# Designing a Minibinder for a Citrobacter FAD/NAD(P)-Binding Protein

The surface to be covered is a mostly greasy patch on an FAD/NAD(P)-binding protein from Citrobacter, where the edge of a strand lies beside a helix, with charged residues around the rim. Every structure here is predicted, and each verdict on binding comes from scoring the interface in those models, not from an experiment.

Target sequence: MKKMTVAILGMGPRGLSILERICALHTEYAINEHMQIIIIDKNAMGVGAHSLSQPDHLLVNTVACQITLFGDVTVKNAGPFRPGPCFHQWANNQGYRKVGDRYIKSETGLAIDANDYLPRRLLGEYLNWAYERILKNLPASLTVTQINQQATNLFIQQDKRSAIVLEDNQRIVADFVYLTTGHGDNMKTLEDHYVEKFGNDSNLLIVFYVQIMPDDFVMQLHRF

Starting design, a 64-residue minibinder: MKYYLIIIIDDDGVYILINGKFKAFDDDELEEFIEEVKEEADDDDDEDLKFLLVLLSVILVSFR

Co-folded model of the target and the binder:
């Protein structure tokens, strides 16, 4: 059976959003042949910088009702709709309540207000919960393999597939790669490394970034 | 035709390499390309094009 391999490097909030949208679009286009997704991240899935072990007094800087992995039906051009709770709804549904200054599971505390600022640790729980829900509801021809290592290198092979090097020097070969590890990661030299590996046979240029707001992305790749 | 992608998502933007080469798209050009891939995938019942369609469409729907 023919198989397509997709690697997602980094499973923080960005990688999680990509995984969720792949699942939704895979279903919408009724894909029958197997898609394998390989997730490569050393940290807890979905959590990113919102460690499950950090103190509860460290709060998110955005109100709970405005944080969601799942869109709503009124967002234009967001792709197929899949329902799911926002952070505020999720917290209440899990039984979290406001008791004094704390947000804990309680049968007697106050319901969490939509405009409350919740602990960063709870956001990590929400994102990890969303990851597990996505895995339980994968499309029939889509499988996910989780590798709890950091990728240390990425290069393009002669056959144009990507080779990903893990901490133990294993190589993973993928047809498609989403690199979501952000600006400060060891992957900063990817463009230089790629140019070096493909020198004479490549039209690769270093891509100049255009600073954009999170909701106004402009995708720019320079052509030769 | 077989397509291989690397998609780099950073705080500053999204970058696409197709078959080892950078491709420049504005939003309208990317939408047009995706529509062409969709039509060809439907006409030919080509599963490889359907994979490409999904993976490129993720960019368009995620970064609005």
């Amino acid at each position: 059976m023919k198989k397509m391999t997709v690697a997602i490097l980094g499973m923080g909030p960005r990688g999680l959003s990509i995984l969720e949208r792949i699942c939704a679009l895979h279903t919408e286009y009724a894909i029958n042949e197997h898609m394998q997704i390989i997730i490569i991240d050393k940290n807890a899935m979905g959590v990113g910088a919102h460690s499950l072990s950090q103190p509860d007094h460290l709060l998110v800087n955005t109100v709970a009702c405005q944080i969601t992995l799942f869109g709503d039906v009124t967002v234009k051009n967001a792709g197929p709709f899949r329902p799911g709770p926002c952070f505020h709804q999720w917290a209440n549904n899990q039984g979290y309540r406001k008791v004094g200054d704390r947000y804990i599971k309680s049968e007697t505390g106050l319901a969490i207000d939509a405009n409350d600022y919740l602990p960063r640790r709870l956001l990590g729980e929400y994102l990890n919960w969303a990851y597990e829900r996505i895995l339980k509801n994968l499309p029939a021809s889509l499988t996910v393999t989780q590798i709890n290592q950091q990728a240390t290198n990425l290069f393009i092979q002669q056959d144009k597939r990507s080779a990903i090097v893990l901490e133990d020097n294993q190589r993973i070969v993928a047809d498609f790669v989403y690199l979501t590890t952000g600006h400060g990661d060891n992957m900063k030299t990817l463009e230089d490394h790629y140019v070096e590996k493909f020198g004479n046979d490549s039209n690769l240029l270093i891509v100049f970034y255009v600073q954009i707001m999170p909701d106004d992305f402009v995708m720019q790749l320079h052509r030769f | 035709m077989k397509y291989y992608l690397i998609i780099i998502i950073d705080d500053d933007g999204v970058y696409i390499l197709i078959n080892g080469k950078f491709k420049a798209f504005d939003d309208d050009e990317l939408e047009e390309f995706i529509e062409e891939v969709k039509e060809e995938a439907d006409d030919d019942d080509d599963e490889d094009l359907k994979f490409l369609l999904v993976l490129l469409s993720v960019i368009l729907v995620s970064f609005r």

The binder's strand 1 (L5 to D10) pairs backbone to backbone with the target's D175, V177 and L179. Its helix 2 (from E47 on) lies over the target's I22, L25, I31, F176 and Y178. At the rim, binder D11 forms a salt bridge with target R14, and binder D48 forms one with target K2. Each step below is compared with the baseline, the best design so far.

## Helix 2 and the end of strand 1

Step 1 combines L17→F in strand 2 with F51→I in helix 2. The design scores above the starting one and becomes the baseline. I51 still packs on the target's M4, I31, E33 and M35, as F51 did, and residue 17 only grazes the target either way, moving from I156 to F198 and I206. The contacts don't explain the gain.

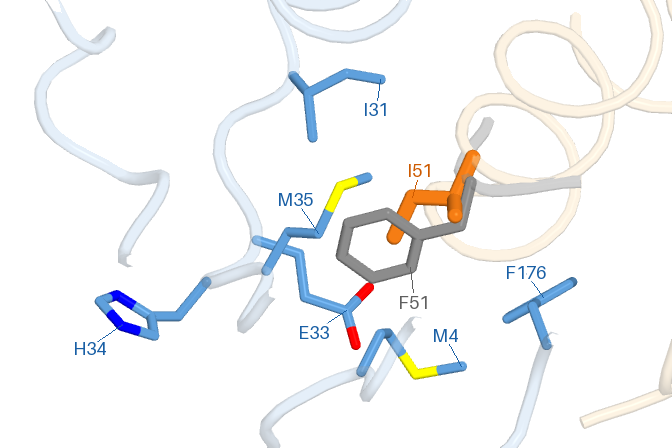
Close-up of F51→I, with the old side chain in gray, the new one in orange and target residues including M4, I31, E33 and M35 in blue. Each close-up shows one of several predicted models, with close polar atoms joined by dashes; the description keeps to bonds found in a majority of the models.

Step 2 tries I9→L in strand 1 + K50→R in helix 2. Predicted affinity is essentially unchanged, so the baseline stays. L9 keeps its packing on target I18 and its backbone pairing with L179, while its backbone adds an H-bond to R14. R50 trades K50's packing on target I31 for an H-bond to the backbone of Y29. Leucine and isoleucine are alike in size and greasiness, which may be why so little changes.

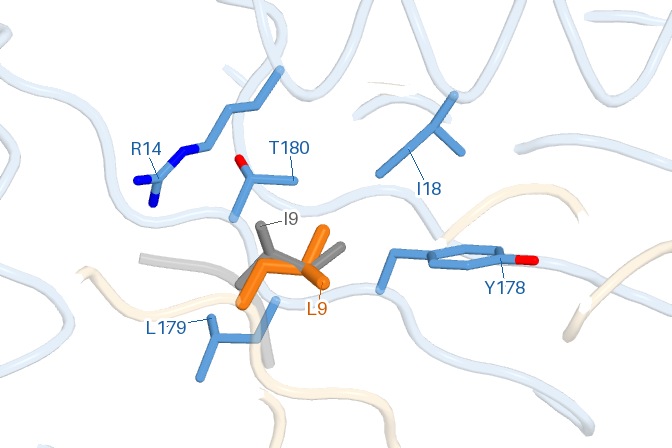
Close-up of I9→L near the target's R14, I18, Y178, L179 and T180.

## The charged rim and the loop at Y4

Step 3 makes two swaps, D11→E in a loop and E47→Y at the start of helix 2. This version is predicted to bind more weakly, and the baseline stands. D11's salt bridge with target R14 shrinks to a glancing touch from E11. Y47 still packs on target E33 but loses E47's H-bond to the backbone of N32. Either lost polar contact may contribute, and the pair can't separate them.

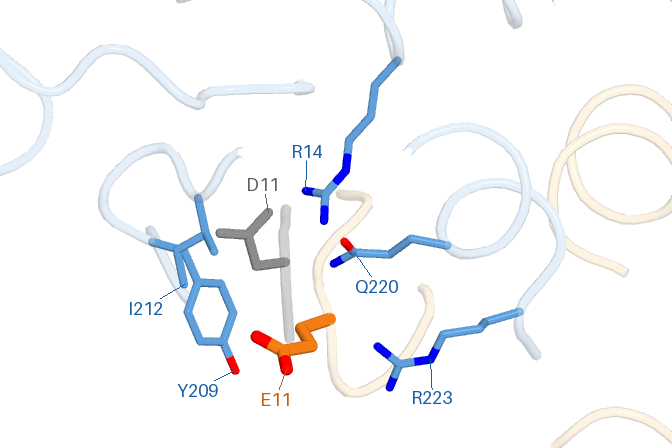
Close-up of D11→E, with the old binder laid onto the new pose, near the target's R14, Y209 and R223.

Step 4 brings in Y4→G + D10→Y + F17→I + F22→N. The score lands far below the baseline, which is kept. Y4 packs on the target's K160, R161 and D175, whereas G4 only brushes K160 and D175. Y10 grazes R14 just as D10 did, I17 skims I156 instead of F198 and I206, and residue 22 has no steady target contact before or after. Glycine has no side chain to cover that corner, a likely part of the loss, though four swaps share it.

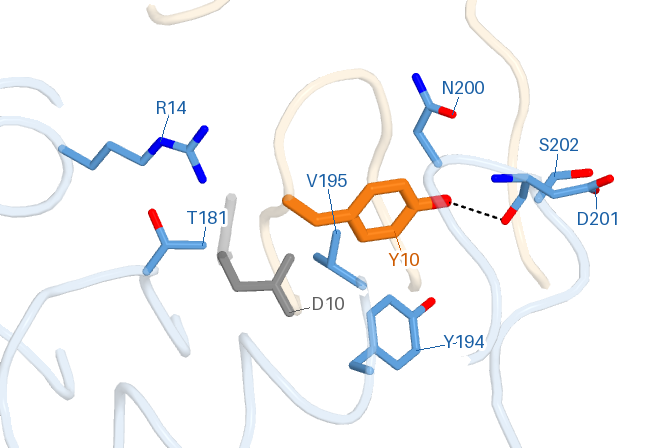
Close-up of D10→Y, with the old binder laid onto the new pose, near the target's R14, Y194, D201 and S202.

## The pocket around Y178

Step 5 pairs I9→F in strand 1 with L55→Y in helix 2. Predicted affinity rises, and this design is the new baseline. F9 packs on the target's R14, I18, Y178 and T180 and keeps its backbone pairing with L179. Y55 holds L55's packing on V6, I22, F176 and Y178, then adds M35 and an H-bond to H26. The D11 salt bridge with R14 disappears, yet the score improves. The larger aromatic side chains probably cover more of the greasy surface, and the two swaps share the credit.

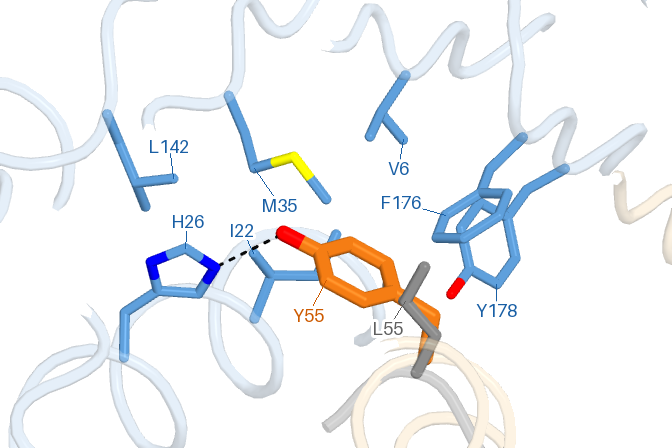
Close-up of L55→Y near the target's V6, I22, H26, M35, F176 and Y178.

Step 6 tests K2→R + Y55→M. The score is level with the baseline, which remains. M55 keeps all of Y55's packing and its backbone H-bond to target Y178, but loses the H-bond to H26. Binder R2 gains a salt bridge with target E33, where K2 had no steady contact. Perhaps the new charge pair offsets the lost H-bond.

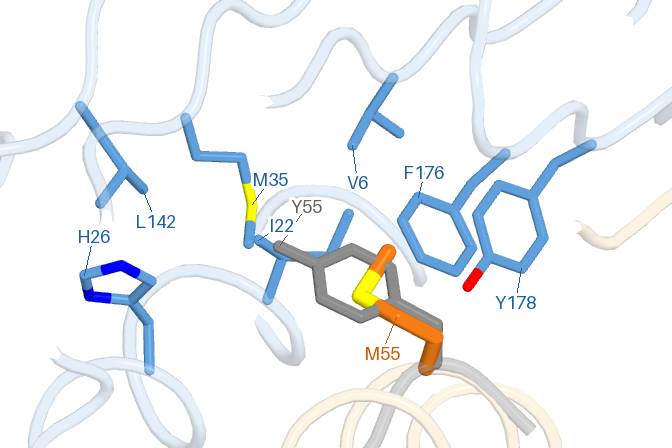
Close-up of Y55→M near the target's V6, I22, H26, M35, F176 and Y178.

Step 7 joins K2→R, I7→A, E31→I and V54→M. The design is predicted to bind more tightly and becomes the baseline. A7 still pairs with the target's V177 and L179 and packs on Y178, plausibly because backbone pairing doesn't need a large side chain. M54 packs on target L25 and I31, as V54 did. Binder I31 touches nothing on the target, and binder R2 now packs on target K2 despite the like charge. Elsewhere, the salt bridge between D11 and R14 returns. None of this singles out one swap as the source of the gain.

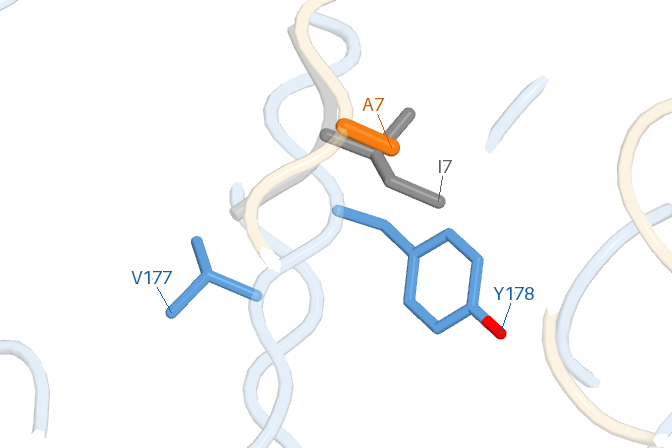
Close-up of I7→A near the target's V177 and Y178.

## Strand 1 and its neighbors

Step 8 sets I6→W in strand 1 beside Y55→V in helix 2. Predicted affinity holds steady, and the baseline is kept. I6 packs only on target I156, while W6 reaches L154, F155, I156, V177, F208 and I212 and H-bonds S162. V55 keeps F176 and the backbone H-bond to Y178 but gives up the rest of Y55's contacts. The large ring at 6 may be making up for the small side chain at 55.

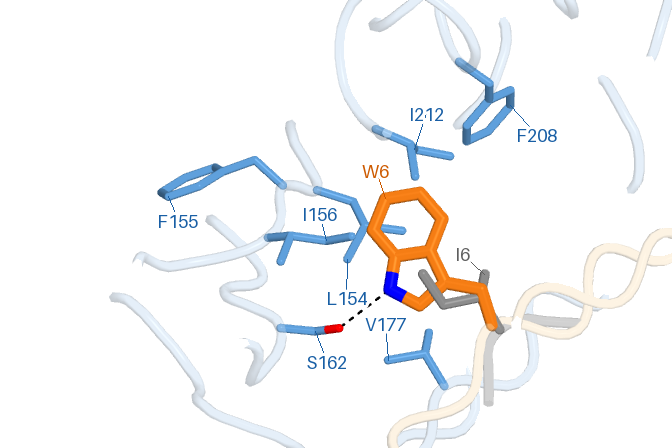
Close-up of I6→W near the target's L154, F155, I156, S162, V177, F208 and I212.

Step 9 applies D10→E + R64→M. The result scores about the same, so the baseline carries on. D10 packs on target M187, whereas E10 merely grazes R14 and H183. M64 packs on V75, where R64 just touched R14. D11's salt bridge and F63's contacts with P13 and S17 are lost, while M1 gains M4 and F176. Gains and losses may roughly cancel.

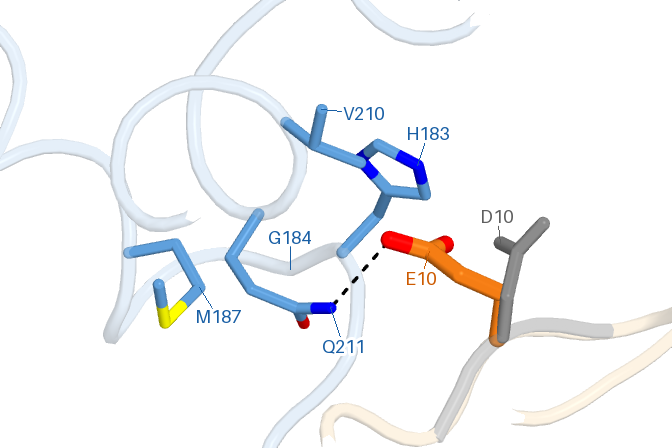
Close-up of D10→E near the target's H183, M187 and V210.

Step 10 introduces I6→P in strand 1 and F17→Y in strand 2. Predicted affinity falls a long way, and the baseline holds. P6 packs on target L154 and I156, so contact at that position isn't lost, but L5 no longer packs on F176, nor F9 on T180. Y17 moves from L205 to I156. Proline's rigid ring suits a strand poorly, a likely factor, though F17→Y may matter too.

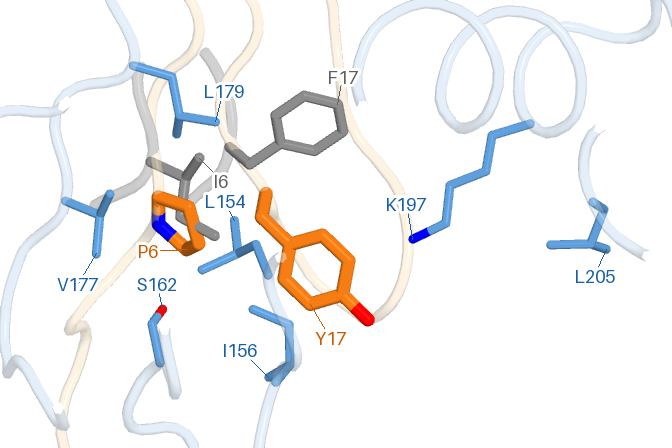
Close-up of I6→P and F17→Y near the target's L154, I156, V177 and L205.

Step 11 gathers L5→V, I6→F, F17→M and S57→V. The score is far below the baseline, which stays. V5 keeps every contact L5 had. F6 packs on target L154 and V177 instead of I156, M17 shifts from L205 to I156, and V57 gains L25 and A78. Away from the swaps, D11 loses R14, L52 loses F176 and Y55 loses H26. The contacts don't account for so large a drop.

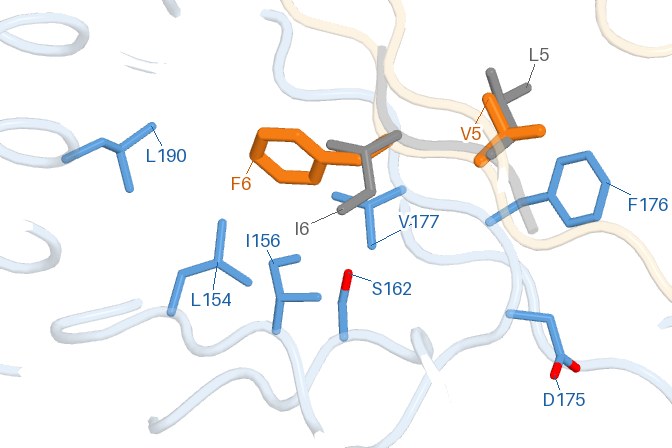
Close-up of L5→V and I6→F near the target's L154, I156, D175, F176 and V177.

## The packing face of helix 2

Step 12 consists of I34→K in helix 1 and I59→L in helix 2. It is predicted to bind more weakly than the baseline, which is retained. Residue 34 has no steady target contact before or after, and L59 packs on target Y178 just as I59 did. The losses lie elsewhere, at D11 with R14 and L52 with F176, and may contribute.

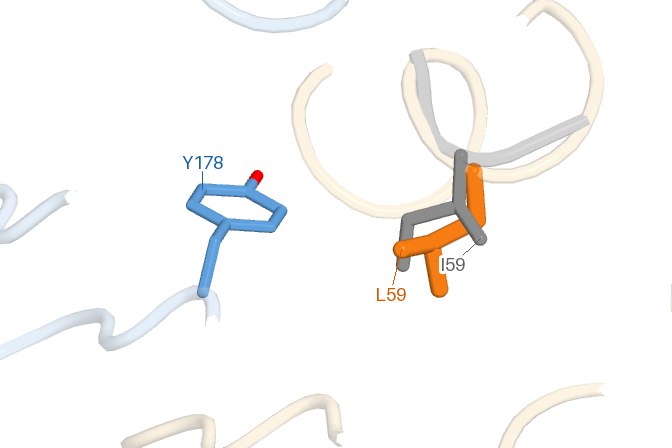
Close-up of I59→L near the target's Y178.

Step 13 takes Y4→L + Y15→F + Y55→M + V58→A. The score drops below the baseline, which is kept. L4 packs on the target's K160, R161 and D175 like Y4, and F15 gains I206. M55 again loses only the H-bond to H26. V58 packs on I18 and R21, but A58 hardly meets them. Alanine may simply be too small there, though the other swaps could matter.

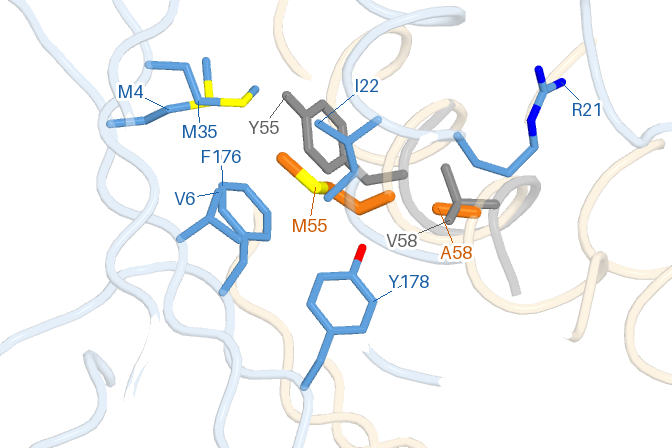
Close-up of Y55→M and V58→A near the target's V6, R21, I22, M35, F176 and Y178.

## Strand 1 and strand 2 revisited

Step 14 swaps L5→I + R64→M. Predicted affinity is lower, and the baseline is unchanged. I5 keeps the backbone pairing with target D175 and V177 and the packing on F176, while residue 64 only grazes the target in both versions. D11 loses R14, and binder I51 loses E33 and F176, which may explain part of the drop.

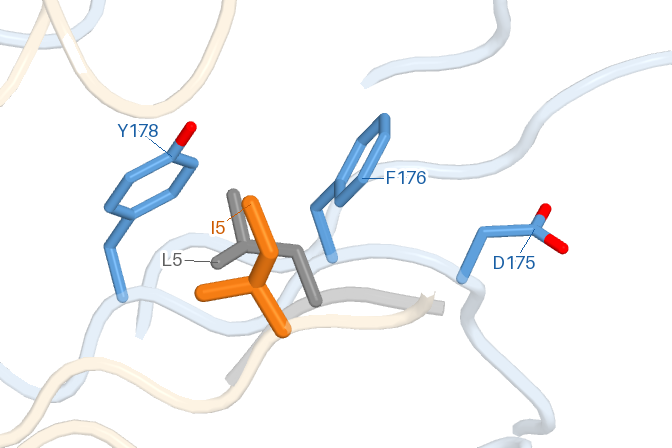
Close-up of L5→I near the target's D175, F176 and Y178.

Step 15 couples F17→M in strand 2 with S62→R near the end of the chain. The design scores below the baseline, which stands. As in step 11, M17 packs on target I156 instead of L205, and R62 touches S17 as lightly as S62 did. Losing the aromatic ring at 17 may be the cost, though S62→R can't be excluded.

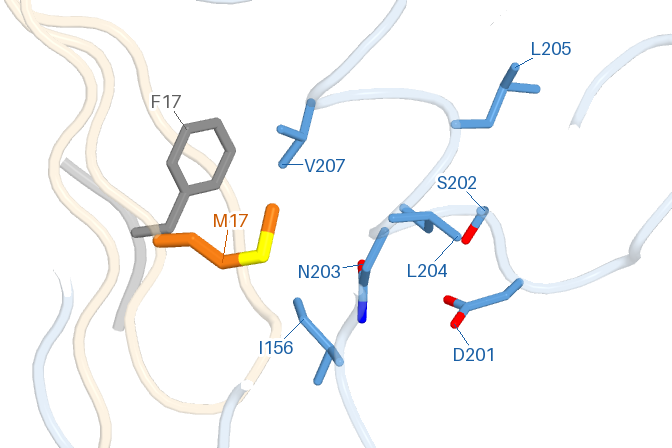
Close-up of F17→M near the target's I156, L204, L205 and V207.

Step 16 changes Y4→E + L5→Y + I6→V + L52→H. It is predicted to bind much more weakly, and the baseline is kept. E4 gains a salt bridge with target K160, and both Y5 and H52 gain H-bonds to Y178. Y5 loses the backbone pairing with D175, however, and F9 loses R14 and T180. Putting more polar side chains against a greasy surface may cost more than the new bonds return.

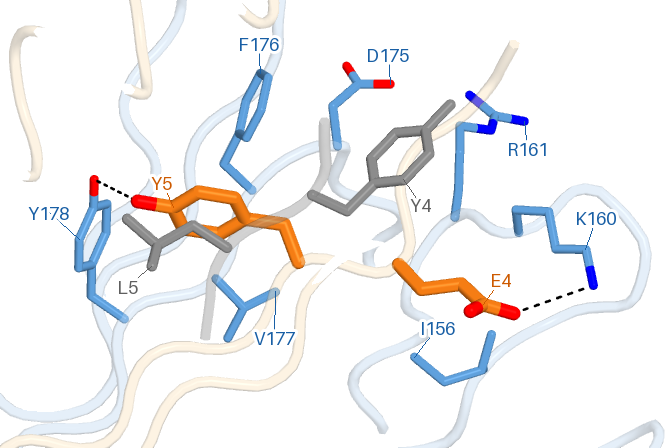
Close-up of Y4→E and L5→Y near the target's I156, K160, D175, F176, V177 and Y178.

The best design overall is therefore the one from step 7, predicted to bind far more tightly than the starting design.

Best design: MRYYLIAIFDDDGVYIFINGKFKAFDDDELIEFIEEVKEEADDDDDEDLKILLMYLSVILVSFR

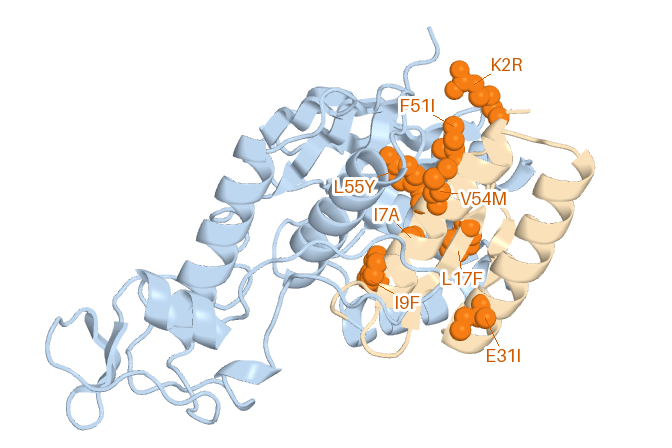
The whole complex, target pale blue and binder pale orange, with side chains that differ from the start shown as orange spheres.

## What this target wants from a binder

The predictions favor a greasy strand 1 paired with the target's D175, V177 and L179. Leucine is the safest choice at 5, since V, I and Y all appear in weaker designs, though never alone. Position 6 accepts isoleucine, and perhaps tryptophan, but proline is best avoided. Alanine is enough at 7, and phenylalanine at 9 belongs to a winning pair.

On helix 2, position 55 favors a large side chain that fills the space around F176 and Y178. Tyrosine does this well, and methionine keeps the same packing. Valine at 58 and leucine at 52 look worth keeping, as their replacements came only in weaker combinations.

Tyrosine at 4 and phenylalanine at 17 deserve the same caution: every replacement of either came with a drop, always alongside other swaps. At the rim, an aspartate at 11 can pair with R14, but step 5 improves without that bond, so it looks helpful at most. Above all, the predictions advise against trading greasy contacts for polar ones in the middle of this surface.